# Edits to a minibinder against phosphohistidine phosphatase SixA

The target is phosphohistidine phosphatase SixA from Megasphaera.

Target sequence: MFQNFNIWKRGYMRIFIMRHGEATAATLDTADRQRGLSATGIQQAKQVGRLLEQYLKRESIRLWASPYKRSIETVAYLRTALPLALVGVHEAIATGNREKIERELLGASTEENVCIVGHIPYVNQWVQQWSGITLPFEPADMAVLTYLKKGDRAKGNMQLSVYISNGGCRWLLGKNI

Starting binder sequence: MLEIKEVAKQTVKVDGFSVTVTGLEVKDKDADSKISNTMFVYEPNENVAIKPTFDPKTGKLTVTPVKQ

Co-folded model of the target and the binder:
């Protein structure tokens, strides 16, 4: 049974950073931003959506996509299990404009749970900037960061609380402490 | 339906504060694909953070509690 890891709610945010699901291969006949999800990518997004539904229980979430088809489709399939999720599209997710993401998607948010479905290398760079952590971000991988009120979010003050690996990343508990 | 299996659980104490890290394997019993997820879950607090380190050679994610 998936456990409810309720986090003490004192005005903090949970930020869900996801790389879009596996996309179809590039072809000369298809513009890059029009490449959609493969069959595998669709199943990846649906399964992550079911995991999020269980993790969130009855909490609301806002899902942000880039204007690229593969990001939009990933959000659409996440919503199969999250039919009440709010949906938006933002160009900065595709261009990697972290300052706009911080201001317009995080700072301006009225939701405690915000998901951004983005692209490499930007999802990697954002998570590294916000948490100091480097993650593989294979297709459909998701990192959940918790923004605590101590300090500036731009200085690595977010903590990784969940990582979902679709590519075989395995966990080991550290032995250095 | 998702089948969720706990494959690891460790509680680490740092200066009197406890941090529990849980590792889960997740499979979709009804899917026509063989997608499997591995996830870890941690409840953050003001006093202890987790600093995961990813080793690309092994594909392993190692977590180290640190005091904040």

Every structure and outcome here is computed, and none is measured in an experiment.

## 1. Tyr42→Asp/Pro44→Leu

Would Tyr42→Asp/Pro44→Leu be a step backward for the starting binder, our first parent sequence?

Result: Yes, predicted binding worsens.

In binder strand 3, Tyr42 packs against target Leu160 and Ser161 and pairs its backbone with the latter. Binder Pro44 rests on target Thr146, Gln159 and Ser161. The candidate cannot be placed reliably. Trading an aromatic ring for a charge may spoil the packing, but the two edits cannot be judged separately.

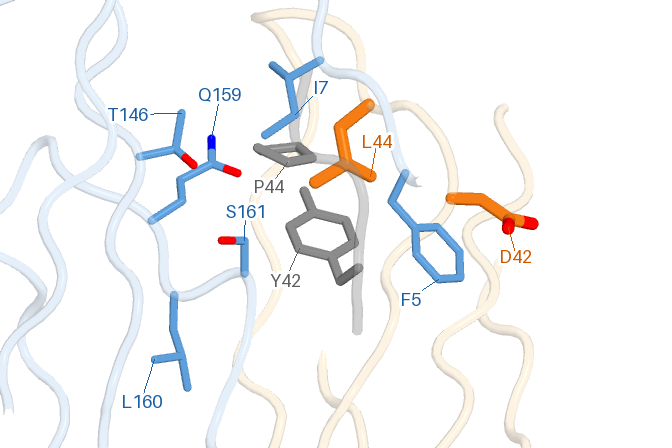
Tyr42→Asp/Pro44→Leu laid onto the parent's pose near target Thr146, Gln159, Leu160 and Ser161, with old side chains gray, new ones orange and target residues blue. Dashes in these pictures mark polar contacts in a single prediction; the text follows the consensus of the predictions, so the two can differ.

## 2. Lys51→Tyr

Claim: the Lys51→Tyr candidate is a better binder than the parent sequence. Agree or disagree?

Result: Disagree; it is predicted to bind worse.

Binder Lys51, in strand 4, has no consistent target contact, yet tyrosine there leaves the binding arrangement uncertain. The contacts do not explain the loss.

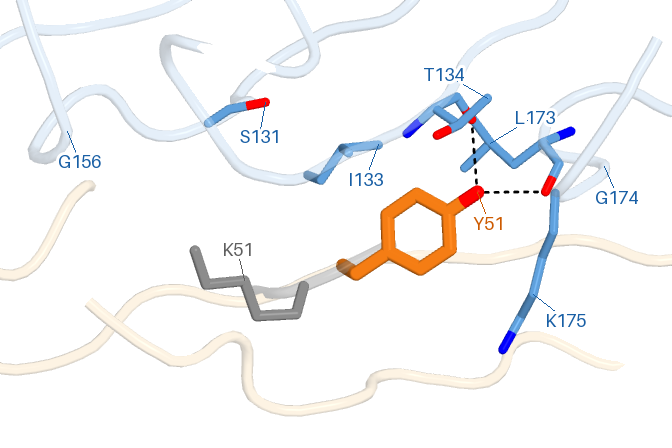
Lys51→Tyr with target Ile133, Thr134 and Leu173.

## 3. Thr38→Pro

Will Thr38→Pro let the binder engage the target more strongly?

Result: No, less strongly in the prediction.

Binder Thr38, in strand 3, hydrogen-bonds backbone to backbone with target Ser165. No dependable complex emerges with proline, which lacks an amide hydrogen and restricts the backbone, so it probably disrupts strand pairing.

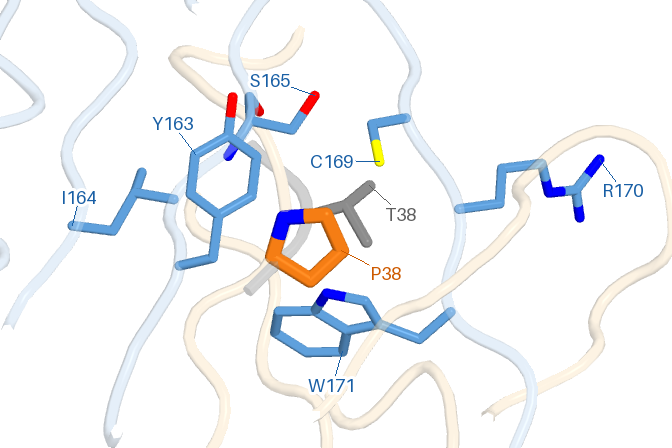
Thr38→Pro laid onto the parent's pose beside target Tyr163, Ile164 and Ser165.

## 4. Glu46→Trp/Pro65→Met

How does Glu46→Trp/Pro65→Met change affinity for the target?

Result: It probably leaves predicted affinity unchanged.

Binder loop residue 46 exchanges a backbone hydrogen bond with target Lys150 for packing against target Tyr12. In binder strand 5, methionine loses proline's contact with target Ile177. These changes may cancel, or each may matter little. Neither edit is kept.

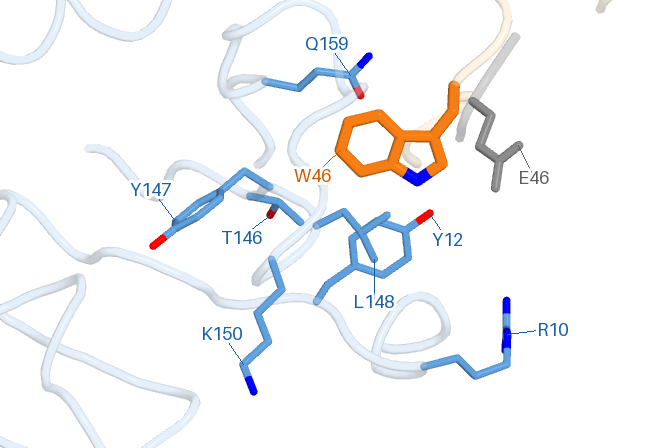
Glu46→Trp near target Tyr12 and Lys150.

## 5. Thr38→Ile

Would Thr38→Ile be a step backward for this binder?

Result: No, the prediction is more like standing still.

Isoleucine keeps the backbone bond to target Ser165 and adds packing against target Arg170, while the binder shifts and trades other contacts. Together with the proline result, this suggests that the backbone matters more here than the side chain. The parent sequence stays.

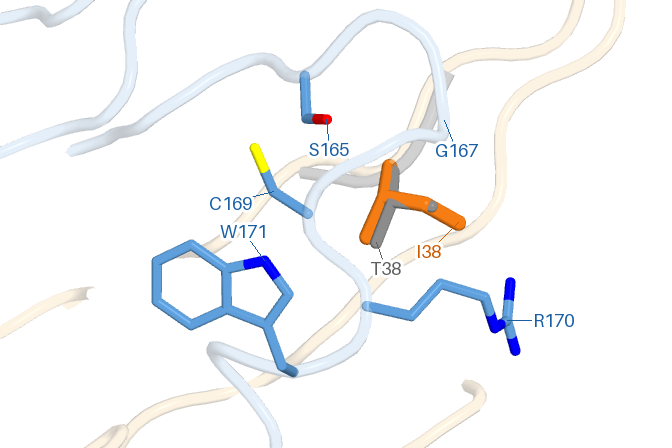
Thr38→Ile beside target Ser165 and Arg170.

## 6. Ala49→Lys

Claim: Ala49→Lys makes a better binder than the parent sequence. Agree or disagree?

Result: Agree, it is predicted to bind better.

Both residues, in binder strand 4, only graze target Gln159. Elsewhere, binder Leu61 loses a backbone bond to target Leu172, and binder Val63 loses packing against target Leu173. The contacts leave the gain unexplained, but Lys49 joins the parent sequence.

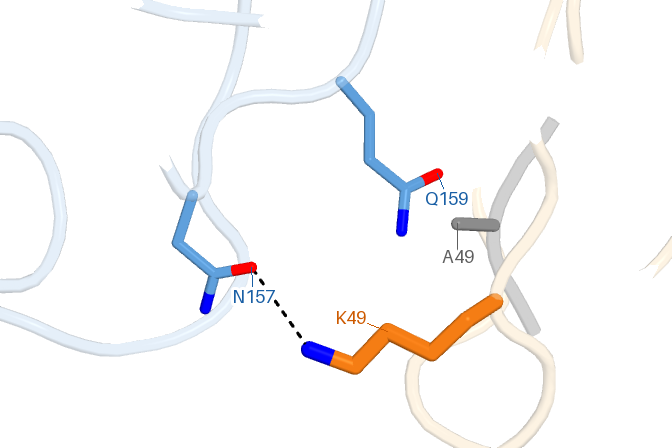
Ala49→Lys near target Asn157 and Gln159.

## 7. Lys13→Ser/Phe54→Tyr

Will Lys13→Ser/Phe54→Tyr let the binder engage the target more strongly?

Result: Yes, modelled binding is stronger.

Position 13, in binder strand 1, has no lasting contact before or after. In strand 4, Tyr54 sits against target Pro136 and Cys169 as phenylalanine did, keeping a ring on these largely nonpolar partners. Binder Val63 also regains its contact with target Leu173. Neither edit can take sole credit, and both are carried forward.

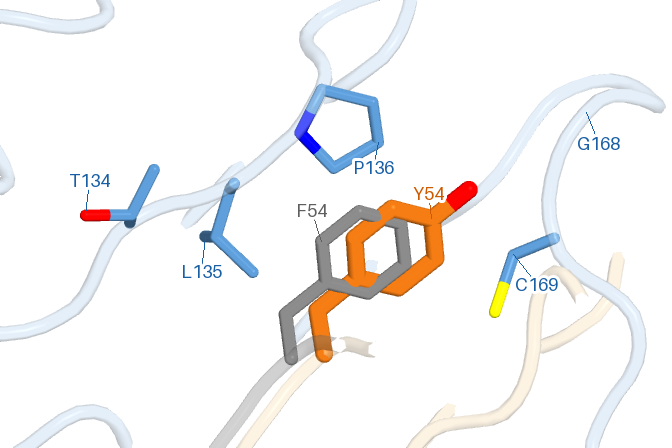
Phe54→Tyr beside target Pro136 and Cys169.

## 8. Leu61→Glu

How does Leu61→Glu change affinity for the target?

Result: It probably lowers it, and the predicted drop is large.

Binder Leu61, in strand 5, lightly touches target Tyr163, Cys169, Trp171, Leu172 and Leu173. Glutamate contacts only target Leu172, and the binder shifts. A charge is probably costly in such hydrophobic surroundings.

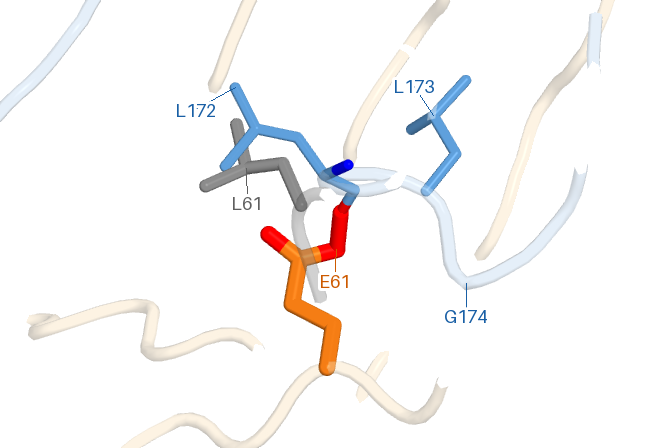
Leu61→Glu near target Leu172, Leu173 and Gly174, with the parent laid onto the new pose.

## 9. Pro44→Val

Would Pro44→Val be a step backward for this binder?

Result: Yes, predicted binding worsens sharply.

Binder Pro44 now lies against target Thr146, Leu148 and Ser161. Valine instead forms a backbone hydrogen bond with target Ser161, and the binder sits differently. Proline's rigid ring may shape the end of strand 3, which would also fit the first candidate.

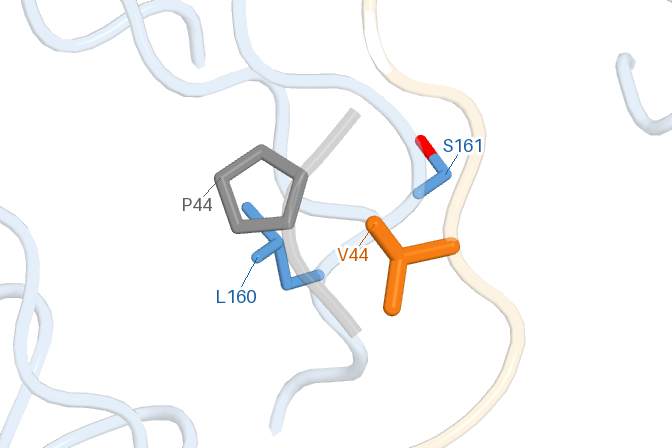
Pro44→Val beside target Leu160 and Ser161, with the parent laid onto the new pose.

## 10. Asn45→Lys

Claim: the Asn45→Lys candidate outperforms the parent sequence. Agree or disagree?

Result: Disagree; its computed binding is worse.

Binder loop residue Asn45 brushes target Leu148, while lysine finds no regular partner. Nearby, binder Phe40, Val41 and Tyr42 lose contacts with target Leu160, Val162 and Gln159, respectively. Although other contacts appear, the edit may unsettle strand 3.

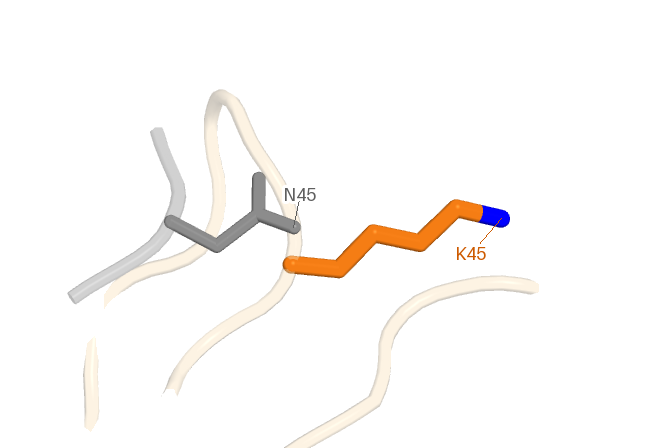
Asn45→Lys with the parent laid onto the new pose and no target residue close enough to draw.

## 11. Val41→Tyr

Will Val41→Tyr let the binder engage the target more strongly?

Result: No, about as strongly, by prediction.

In binder strand 3, valine packs against target Val162, whereas tyrosine reaches target Tyr55 in a helix. One packing contact seems to replace another, and the parent sequence keeps valine.

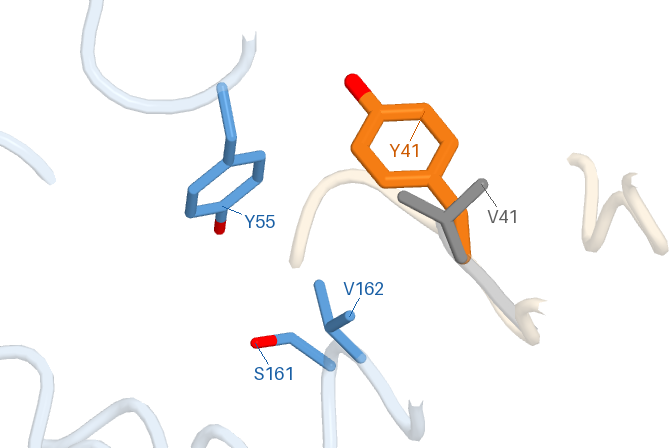
Val41→Tyr with target Tyr55, Ser161 and Val162.

## 12. Asn37→Asp

How does Asn37→Asp change affinity for the target?

Result: It is expected to lower it greatly.

Binder Asn37, in strand 3, hydrogen-bonds to target Gln47 and Asn166 and packs against target Leu51 and Ile164. The candidate has no trustworthy placement. Aspartate is similar in shape, but it is charged and its side chain cannot donate a hydrogen bond, both likely drawbacks in this partly nonpolar site.

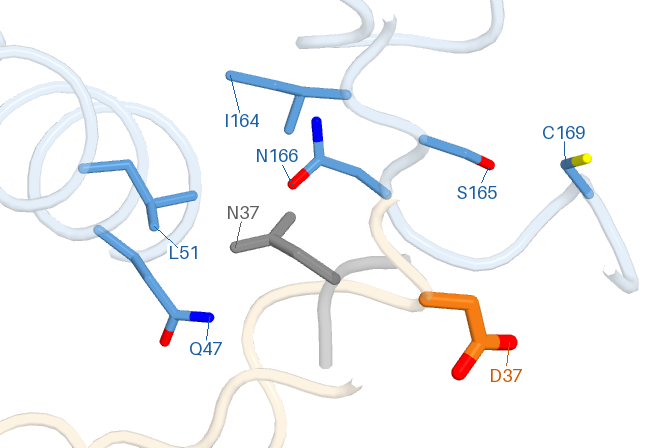
Asn37→Asp laid onto the parent's pose among target Gln47, Leu51, Ile164 and Asn166.

## 13. Val48→Gly

Would Val48→Gly be a step backward for this binder?

Result: No, it is a large predicted step forward.

Binder Val48, in strand 4, only skims target Gln159, and glycine has no persistent contact. The binder shifts, however. Its Leu2 gains packing against target Lys46 and a backbone hydrogen bond with target Arg50, which binder Ile4 now also touches. The losses include the salt bridge from binder Asp28 to that arginine. Glycine's flexibility or small size may let the binder settle better against this helix. Gly48 enters the parent sequence.

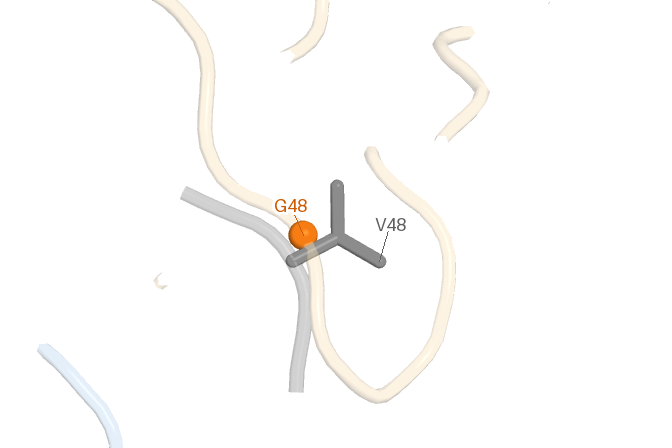
Val48→Gly, with no target residue near enough to draw.

## 14. Gln10→Val

Claim: Gln10→Val gives a better binder than the parent sequence. Agree or disagree?

Result: Disagree; it is predicted to bind far worse.

Binder Gln10, in strand 1, rests against target Leu173. Valine loses this contact, as does binder Val21. That may be only part of the reason, since candidate 7 improves despite losing the Gln10 contact. Glutamine's polar end could also matter.

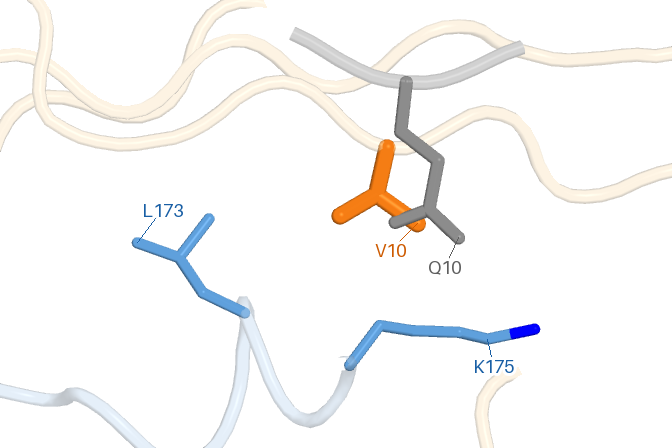
Gln10→Val near target Leu173 and Lys175, with the parent laid onto the new pose.

## 15. Thr64→Trp

Will Thr64→Trp let the binder engage the target more strongly?

Result: No, modelled binding is much weaker.

Binder Thr64, in strand 5, just reaches target Gly174, while tryptophan makes no stable contact. Binder Leu2 and Ile4 exchange their recently gained contacts with target Lys46 and Arg50 for others. The bulky ring may therefore disturb the interface indirectly.

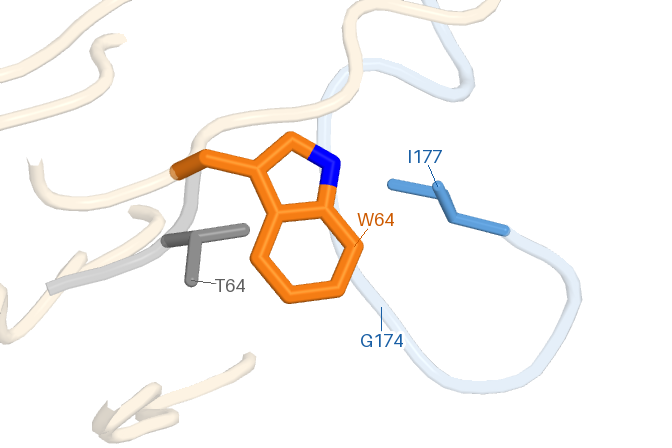
Thr64→Trp near target Gly174 and Ile177.

## 16. Val41→Thr

How does Val41→Thr change affinity for the target?

Result: It probably lowers it, by a wide computed margin.

Threonine replaces one methyl group of binder Val41, the partner of target Val162, with a hydroxyl, and no convincing complex results. The position seems to need nonpolar surface. Tyrosine, tolerated in an earlier parent sequence, supplies that with its ring and holds its hydroxyl farther out.

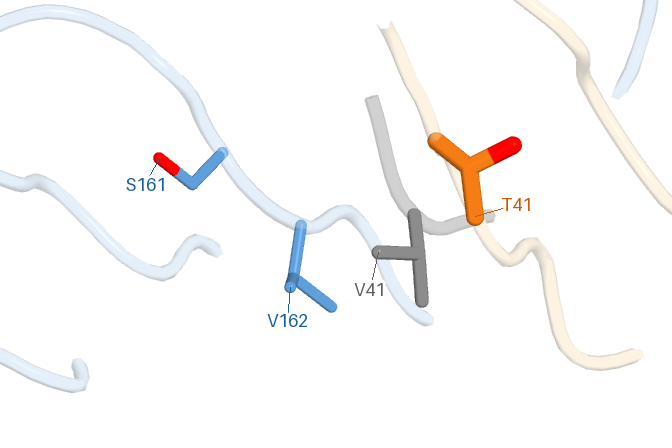
Val41→Thr laid onto the parent's pose beside target Ser161 and Val162.

## 17. Glu25→Ile

Would Glu25→Ile be a step backward for this binder?

Result: Yes, predicted binding worsens greatly.

Binder Glu25, in strand 2, has no regular target partner, yet the isoleucine candidate cannot be positioned with confidence. The charge might support the binder's own fold, but the contacts give no explanation.

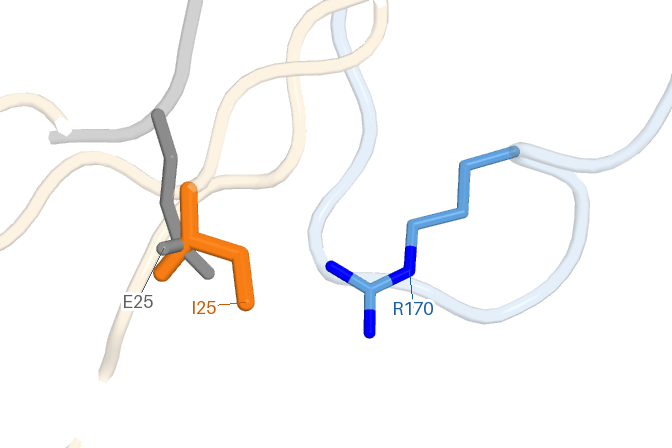
Glu25→Ile laid onto the parent's pose near target Arg170.

## 18. Gln10→Leu

Claim: the Gln10→Leu candidate is a better binder than the parent sequence. Agree or disagree?

Result: Disagree; its computed binding is far worse.

Leucine preserves the contact with target Leu173, but the binder shifts, and its Leu2 and Ile4 lose contacts at target Lys46 and Arg50. Touching target Leu173 is apparently not enough. With valine also faring poorly, this position may prefer a long side chain with a polar tip.

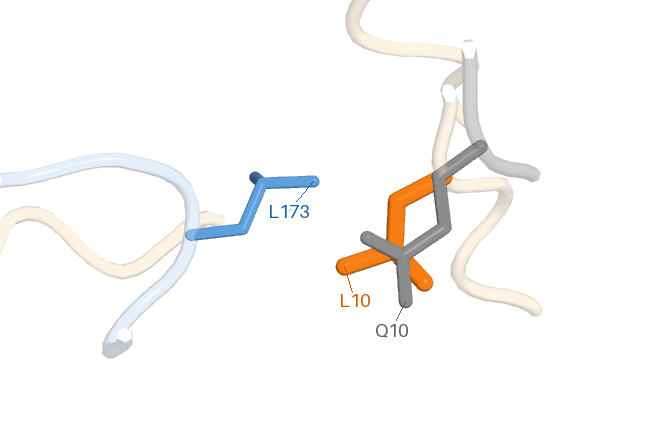
Gln10→Leu beside target Leu173, with the parent laid onto the new pose.

## What this target wants from a binder

Candidate 13 is the best overall. It carries Lys13→Ser/Val48→Gly/Ala49→Lys/Phe54→Tyr, has a confidently modelled interface and is predicted to bind far better than the start.

Final binder sequence: MLEIKEVAKQTVSVDGFSVTVTGLEVKDKDADSKISNTMFVYEPNENGKIKPTYDPKTGKLTVTPVKQ

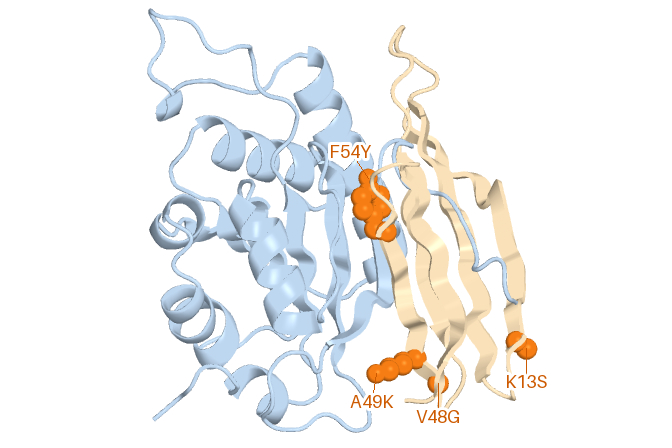
The whole final complex, with the target pale blue, the binder pale orange and side chains that differ from the start as orange spheres.

The predictions favor a binder that pairs backbones with the target. Binder Thr38, Phe40 and Tyr42 bond to target Ser165, Tyr163 and Ser161, while binder Leu61 and Val63 pair with the target's Leu172 to Gly174 stretch.

Around these strands, the favored design supplies nonpolar or aromatic packing: binder Met39 and Val41 against target Val162, binder Tyr42 against target Leu160, binder Tyr54 against target Pro136, and binder Leu61 against target Leu135 and Tyr163. Binder Leu2, Ile4 and Val26 cover the target helix around Arg50. The predictions also favor neutral amides at binder positions 10 and 37, glycine at 48 and lysine at 49.

On the binder, they disfavor proline at 38, negative charge at 37 or 61, threonine at 41, valine or leucine at 10, and tryptophan at 64. They also favor keeping binder Glu25, Pro44, Asn45 and Lys51, where the replacements tried are costly even though these residues lie outside the main contacts of the final complex.